The target is a toxin from Enterobacterales, and the chain shown here may be a single domain of it. Its binding site spans a helix, nearby strands and several loops.

Target sequence: MKLTPLAQEDMESIYLYGLLNFGEEAAERYLSKLENTFSTIAQYRVGTERHEIGRGIYSLPVSSHVIFFLYEVDTVIIVRILHQSQDAVRHLRWI

Starting minibinder, 64 residues: MNIERAEELRKLLEEIYSFFIEQGEEVLADVIEDAYDAGFTEKMLEEFAAVALDLYEAFRARLS

This is the structural model for those sequences.
Amino acid sequence: MKLTPLAQEDMESIYLYGLLNFGEEAAERYLSKLENTFSTIAQYRVGTERHEIGRGIYSLPVSSHVIFFLYEVDTVIIVRILHQSQDAVRHLRWI
Amino acid sequence: MNIERAEELRKLLEEIYSFFIEQGEEVLADVIEDAYDAGFTEKMLEEFAAVALDLYEAFRARLS
Repeated sequence: MKLTPLAQEDMESIYLYGLLNFGEEAAERYLSKLENTFSTIAQYRVGTERHEIGRGIYSLPVSSHVIFFLYEVDTVIIVRILHQSQDAVRHLRWI
Repeated sequence: MNIERAEELRKLLEEIYSFFIEQGEEVLADVIEDAYDAGFTEKMLEEFAAVALDLYEAFRARLS
């Protein structure tokens, strides 16, 4: 399982937002939930196919966010983690 | 989304959560936990419930 540079930035922004608004414990728990979800995607290869965004793109909601990912031969690539209010087509059109 | 449909999907997710707890699958249970209370739109709730069922069935298949 791999995160793109943009997905890594998404994780950092989510953590920072959580830390500043809800405190360290809440931010760490949410980060742990995201990581558990990544491992589940990699192990079970589940998700909703999103043809309108791009060929082979899948998504999975987690709380207030949606994880966008794709399957490669031997790995899962986490492409972005966007807040449910964000326009996925606009943010993913260059992938 | 009507109230009856939303309640049906939440009940399904609660059942899947309880199943994973009973199996000692803390990671899978964590993934399902609070999904039904996360303020999902109707579309997100439908999509997540479908994925949760796929996860449940994939897990069950590995038990056999």

At the start, helix 2 of the binder lies against target residues K33, N36, T40 and Y44. Helix 3 runs across target Q43, Y44, V46, G47, T48, L60, P61 and Q84, and the loop between these two helices meets target P61 and S63. All structures and binding outcomes here come from computation, and none from experiment. Each round alters the running best, which is initially the starting design.

Round 1 makes the change E47I in binder helix 3, where the glutamate rests against target T48. Introducing it is predicted to lower affinity. The variant cannot be placed reliably on the target, so any reason is tentative, but a branched, nonpolar side chain may suit this polar spot poorly.

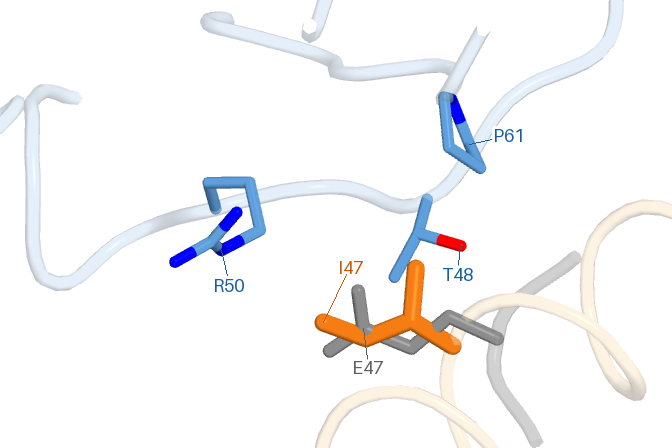
E47I beside target T48, R50 and P61, with the old side chain in gray, the new one in orange and target residues in blue. Dashes in these pictures mark polar contacts in a single prediction; only those that persist from model to model count as bonds in the text.

Round 2 tries M44Y, at a helix 3 methionine that touches target Q84. This is probably a neutral change, and it is not kept. The tyrosine reaches target P61 and V66 as well as Q84, while binder E47 gains a hydrogen bond to target S59 and contact with P61. The extra contacts bring no evident benefit.

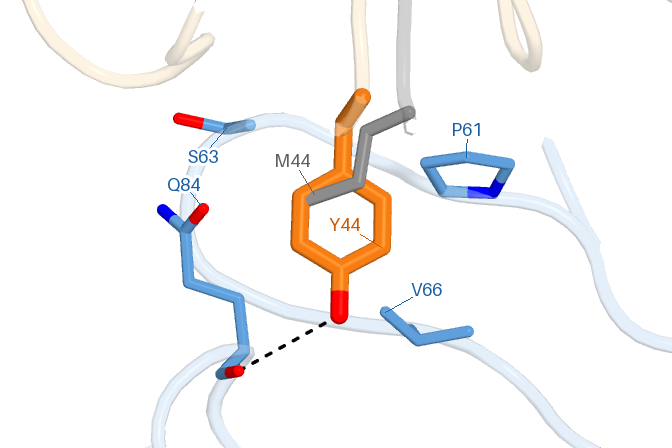
M44Y with target P61, S63, V66 and Q84.

Round 3 applies D54F to a helix 3 aspartate that only grazes target V46. If tested, it should come out behind the running best. No dependable binding mode emerges, possibly because the ring is too bulky for the space beside the target loop.

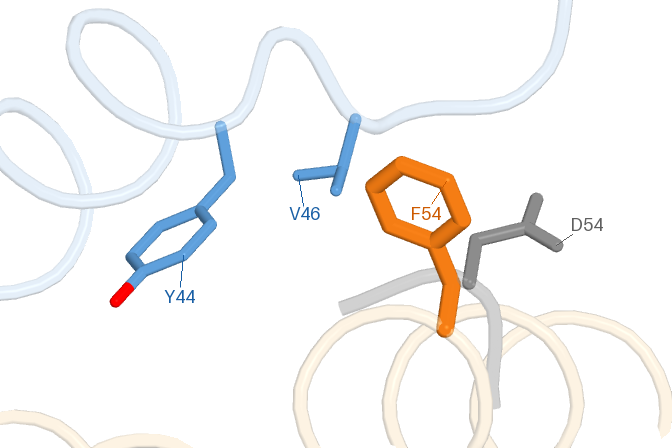
D54F near target Y44 and V46.

Round 4 returns to the binder glutamate lying against target T48, with E47H. With histidine introduced, predicted affinity falls. The complex is too uncertain to interpret, though histidine, like isoleucine, removes a negative charge that may help the starting design.

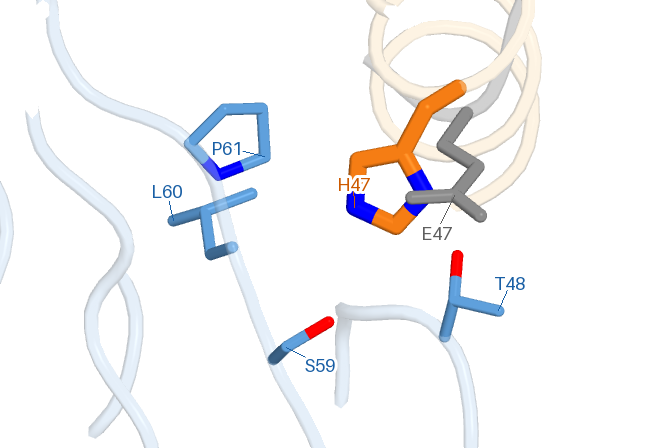
E47H with target T48, S59, L60 and P61.

Round 5 makes L55W, at a helix 3 leucine nestled against target T40 and Y44. Introducing tryptophan lowers the computed affinity. The binder no longer has a well-defined position, which suggests that the large indole does not fit where leucine does.

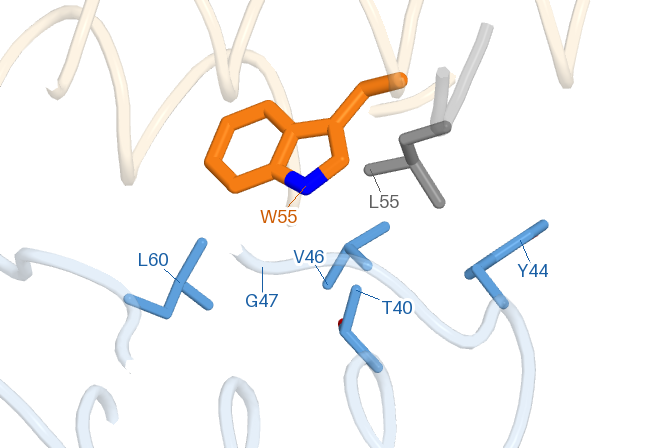
L55W among target T40, Y44, V46, G47 and L60.

Round 6 combines F59E and R62K near the end of helix 3. Both original residues contact target Y44, and the arginine also hydrogen-bonds to the backbone of target Q43. The result is probably a worse binder. Its placement is unresolved, and although trading an aromatic neighbour of target Y44 for a carboxylate is a plausible cost, the two changes cannot be separated here.

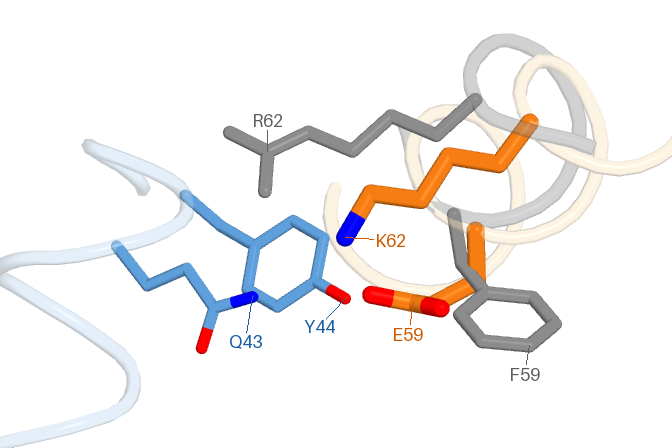
F59E and R62K laid onto the earlier design's pose, with target Q43 and Y44.

Round 7 tries V51L, where the helix 3 valine sits against target V46, G47 and L60. In a test, this variant should trail the running best. No trustworthy complex is obtained. The valine lies close to the target backbone at G47, so even one more carbon may be hard to accommodate.

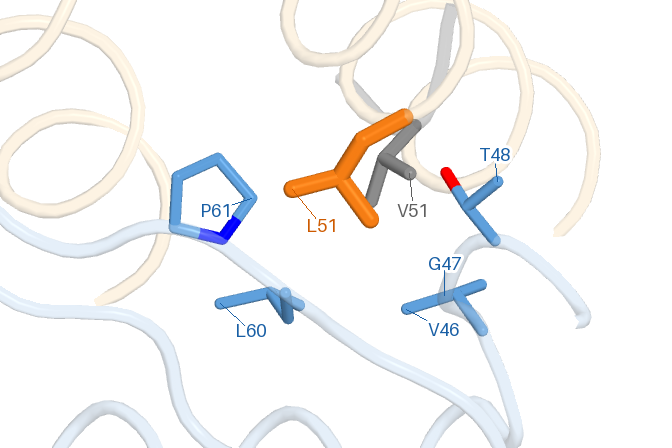
V51L with target V46, G47, T48, L60 and P61.

Round 8 puts L28P into helix 2, replacing a leucine in contact with target T40 and Y44. With proline in place, modelled affinity drops. The binding geometry becomes uncertain. Proline lacks the backbone NH that a helix needs, so it likely distorts helix 2 as well as shrinking a hydrophobic contact.

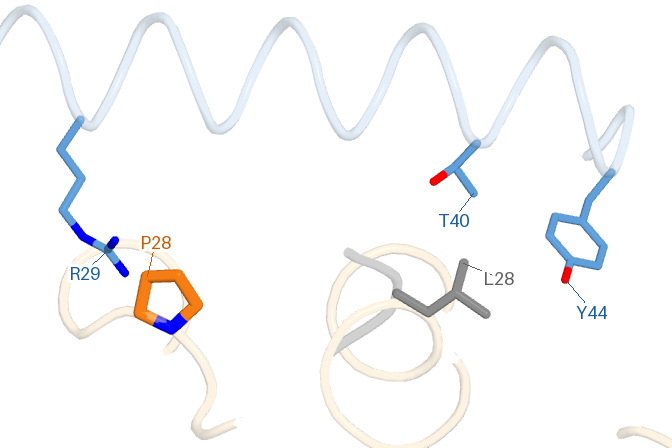
L28P laid onto the earlier design's pose, with target R29, T40 and Y44.

Round 9 makes A58K, at a helix 3 alanine in marginal contact with target Y44. Introducing lysine greatly raises predicted affinity, and the variant becomes the running best. The lysine lies along target Y44 and hydrogen-bonds to the backbone of Y44 and R45. Its length probably lets the hydrocarbon part cover the ring while the amine reaches carbonyl oxygens at the end of the target helix, a favorable place for positive charge.

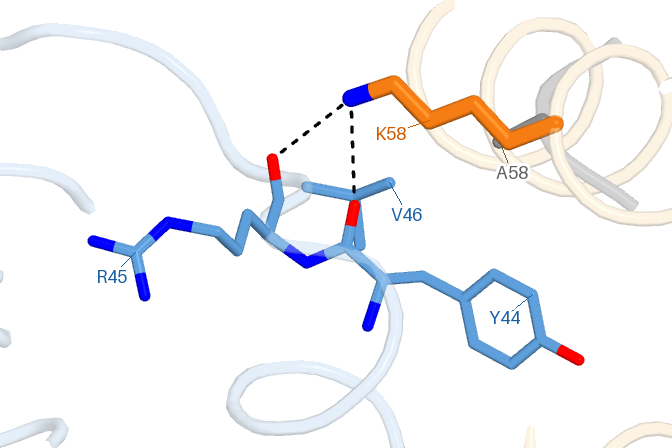
A58K with target Y44, R45 and V46.

Round 10 applies F48N to a helix 3 phenylalanine that presses on target L60 and P61. This is probably a far better binder, and the change is carried forward alongside A58K. The asparagine only brushes target P61, and the binder shifts on the target. Binder D30 loses its contacts with target K33 and N36, while binder D34 gains a salt bridge to K33, contact with V62 and a hydrogen bond to the S63 backbone. The benefit seems indirect: removing the ring may let the helices settle into a better arrangement.

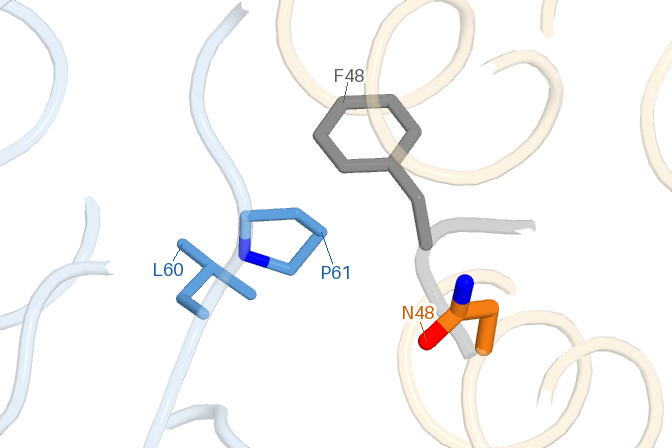
F48N beside target L60 and P61.

Round 11 tries F59Y, at the binder phenylalanine next to target Y44. If tested, it should come out level with the running best, which stays as it is. The tyrosine keeps the same contact, suggesting that the ring does the work and the hydroxyl adds little.

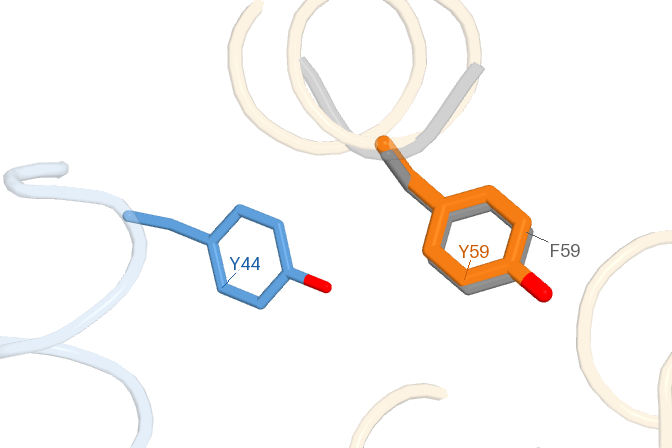
F59Y beside target Y44.

Round 12 repeats V51L in the shifted binder, where the valine touches target V46, G47 and T48. With leucine introduced, expected affinity falls. The leucine contacts target L60 instead, and binder D54 loses its contact with target V46. As in round 7, the longer side chain appears not to fit against the target loop.

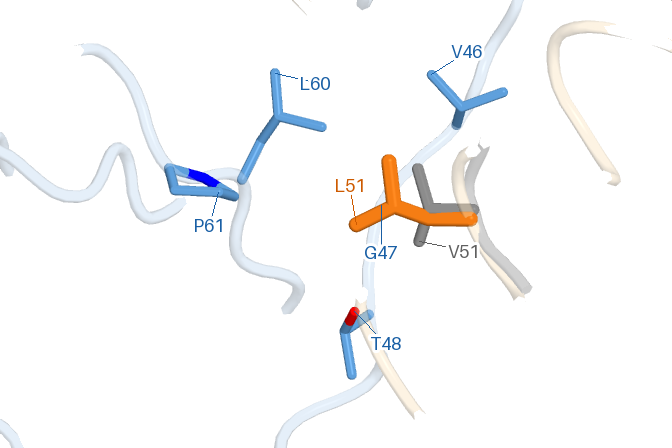
V51L among target V46, G47, T48, L60 and P61.

Round 13 makes R62V, replacing the binder arginine that leans on target Q43 and Y44 and hydrogen-bonds to the Q43 backbone. Introducing valine leaves predicted affinity about the same, and the arginine stays. The valine has no lasting contact with the target, so the arginine's interactions at this edge of the site probably contribute little.

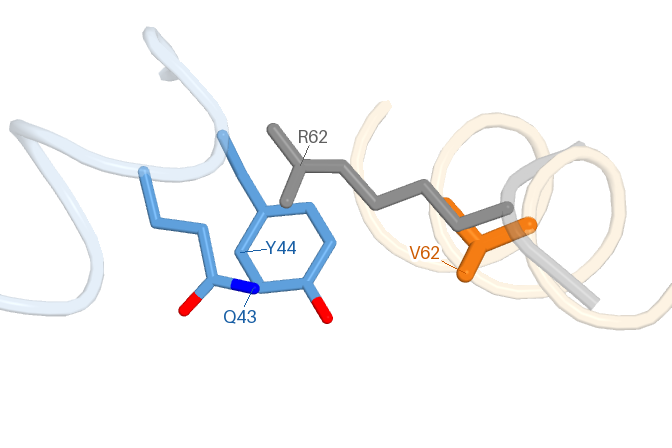
R62V with target Q43 and Y44.

Round 14 tries E47S, at a binder glutamate that now forms a salt bridge with target R50 as well as touching T48. The change is probably neutral and is not adopted. Serine loses the salt bridge and just skims target T48. The charge pair thus seems dispensable in this arrangement, perhaps because water competes for it.

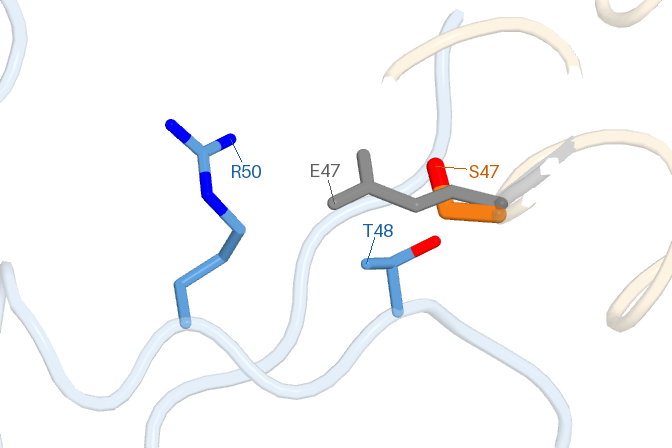
E47S near target T48 and R50.

Round 15 pairs V31L with V51Y. Binder V31 in helix 2 touches target T40, and binder V51 sits on target V46, G47 and T48. If tested, the pair should land far behind the running best. The leucine adds contact with target L60, the tyrosine meets G47, L60 and P61 but leaves V46 and T48, and binder L55 loses target V46. Crowding at position 51 would agree with both V51L results, though V31L may share the blame.

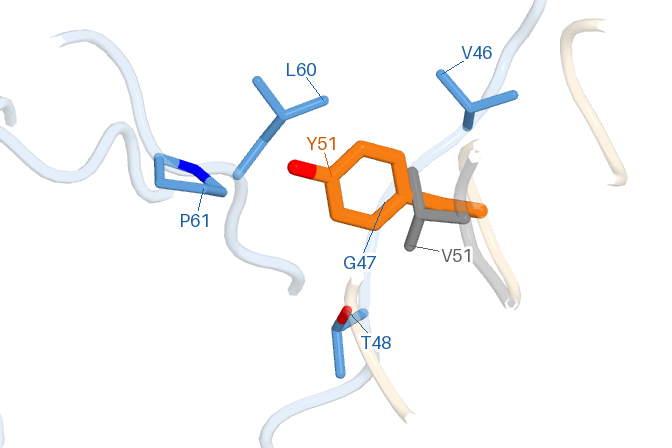
V51Y with target V46, G47, T48, L60 and P61.

Round 16 applies A38M to a helix 2 alanine resting on target P61. With methionine introduced, computed affinity declines. The new side chain keeps target P61 and also reaches Q84, so the contacts do not explain the loss.

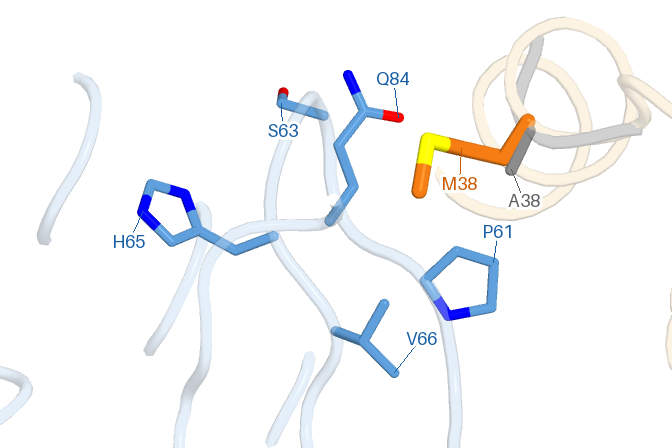
A38M with target P61, S63, H65, V66 and Q84.

Round 17 combines D34E and A35L in helix 2. The aspartate pairs with target K33, touches V62 and hydrogen-bonds to the S63 backbone, while the alanine scarcely reaches target P61. Introducing both changes lowers predicted affinity. The glutamate retains the aspartate's interactions and lies more fully against target S63, and the leucine settles on P61. Added bulk may strain the fit, but the contacts show no clear cause and neither change is isolated.

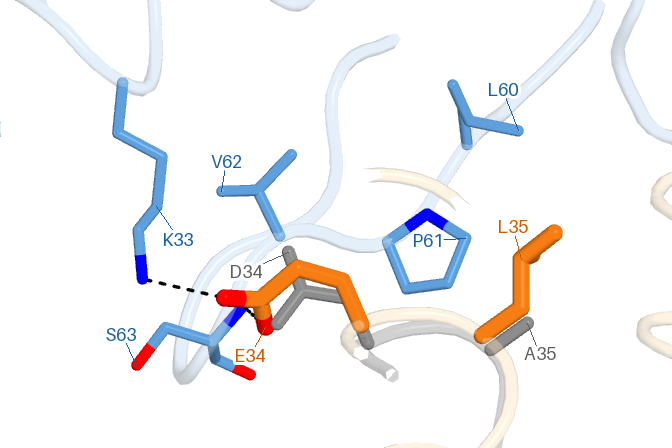
D34E and A35L with target K33, L60, P61, V62 and S63.

Round 18 makes L55R, at the binder leucine now lying against target Y44 and V46. This is probably a far worse binder. It has no reliable docked position, likely because a long, charged side chain is costly to bury in a hydrophobic patch. Together with L55W, this points to a need for both moderate size and nonpolar character.

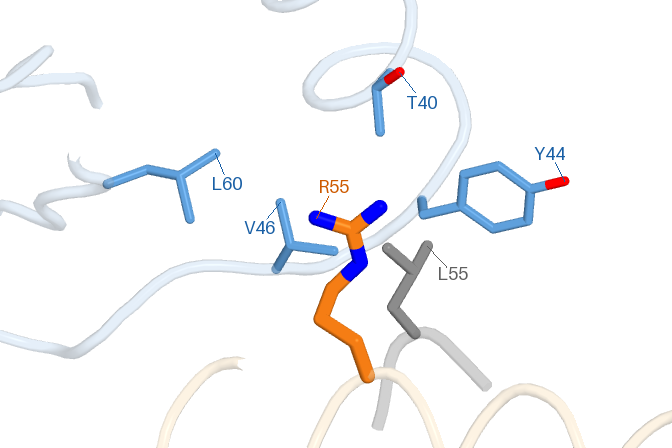
L55R among target T40, Y44, V46 and L60.

Round 19 pairs E47D with F59Y. The binder glutamate touches target T48 and forms a salt bridge with R50, and the phenylalanine contacts target Y44. If tested, the pair should come out ahead of the running best, and both changes are kept. The aspartate stays on target T48 without the salt bridge, and the tyrosine stays on Y44. F59Y alone is neutral in round 11, which points to E47D or to the combination, but the contacts do not account for the gain.

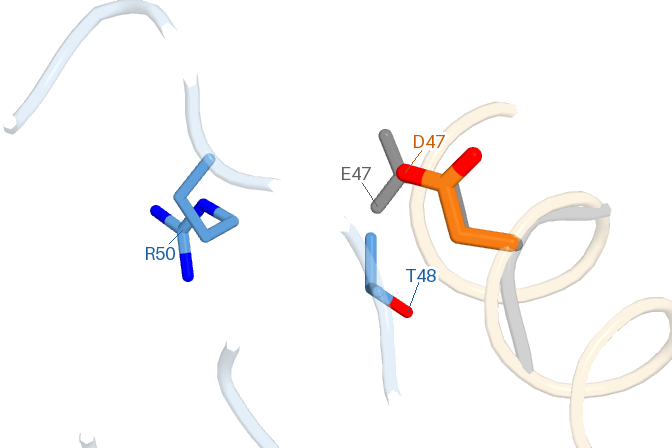
E47D beside target T48 and R50.

The best design overall is the round 19 variant, carrying E47D, F48N, A58K and F59Y. It is predicted to bind far better than the start, and its interface is modelled with confidence.

Final sequence: MNIERAEELRKLLEEIYSFFIEQGEEVLADVIEDAYDAGFTEKMLEDNAAVALDLYEKYRARLS

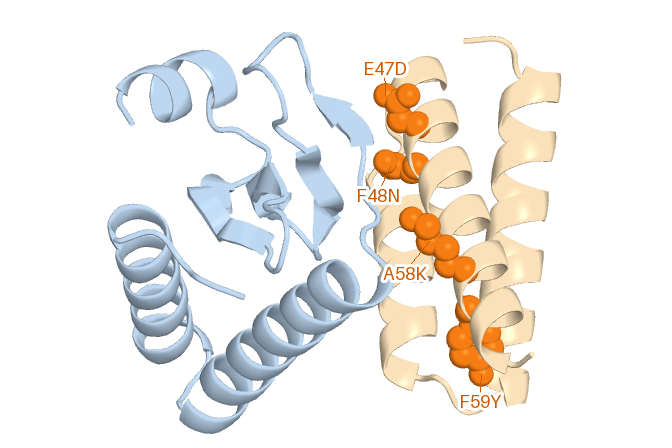
The whole final complex, with the target in pale blue, the binder in pale orange and side chains that differ from the start as orange spheres.

Against this target, the predictions favor a closely fitted hydrophobic centre with well-placed polar groups around it. Binder L28, V31, V51 and L55 cover the target surface from T40 to T48, with binder V27 alongside on target N36. Position 51 does best with a compact valine and position 55 with leucine, while position 59 accepts either phenylalanine or tyrosine beside target Y44. The largest predicted gains come from lysine at binder position 58, which reaches the backbone of target Y44 and R45, and from asparagine in place of phenylalanine at position 48, which is accompanied by binder D34 engaging target K33, V62 and S63. In that arrangement, binder position 47 tolerates short polar residues, with aspartate in the best design, and position 62 can lose its arginine at little cost.

The predictions disfavor larger side chains at binder positions 38 and 51, phenylalanine at 54, tryptophan or arginine at 55, proline at 28 and, at least in the starting design, isoleucine or histidine at 47. They also count against enlarging positions 34 and 35 together and against pairing F59E with R62K. Side chains that fit the available space appear to matter more here than side chains that touch more of the target.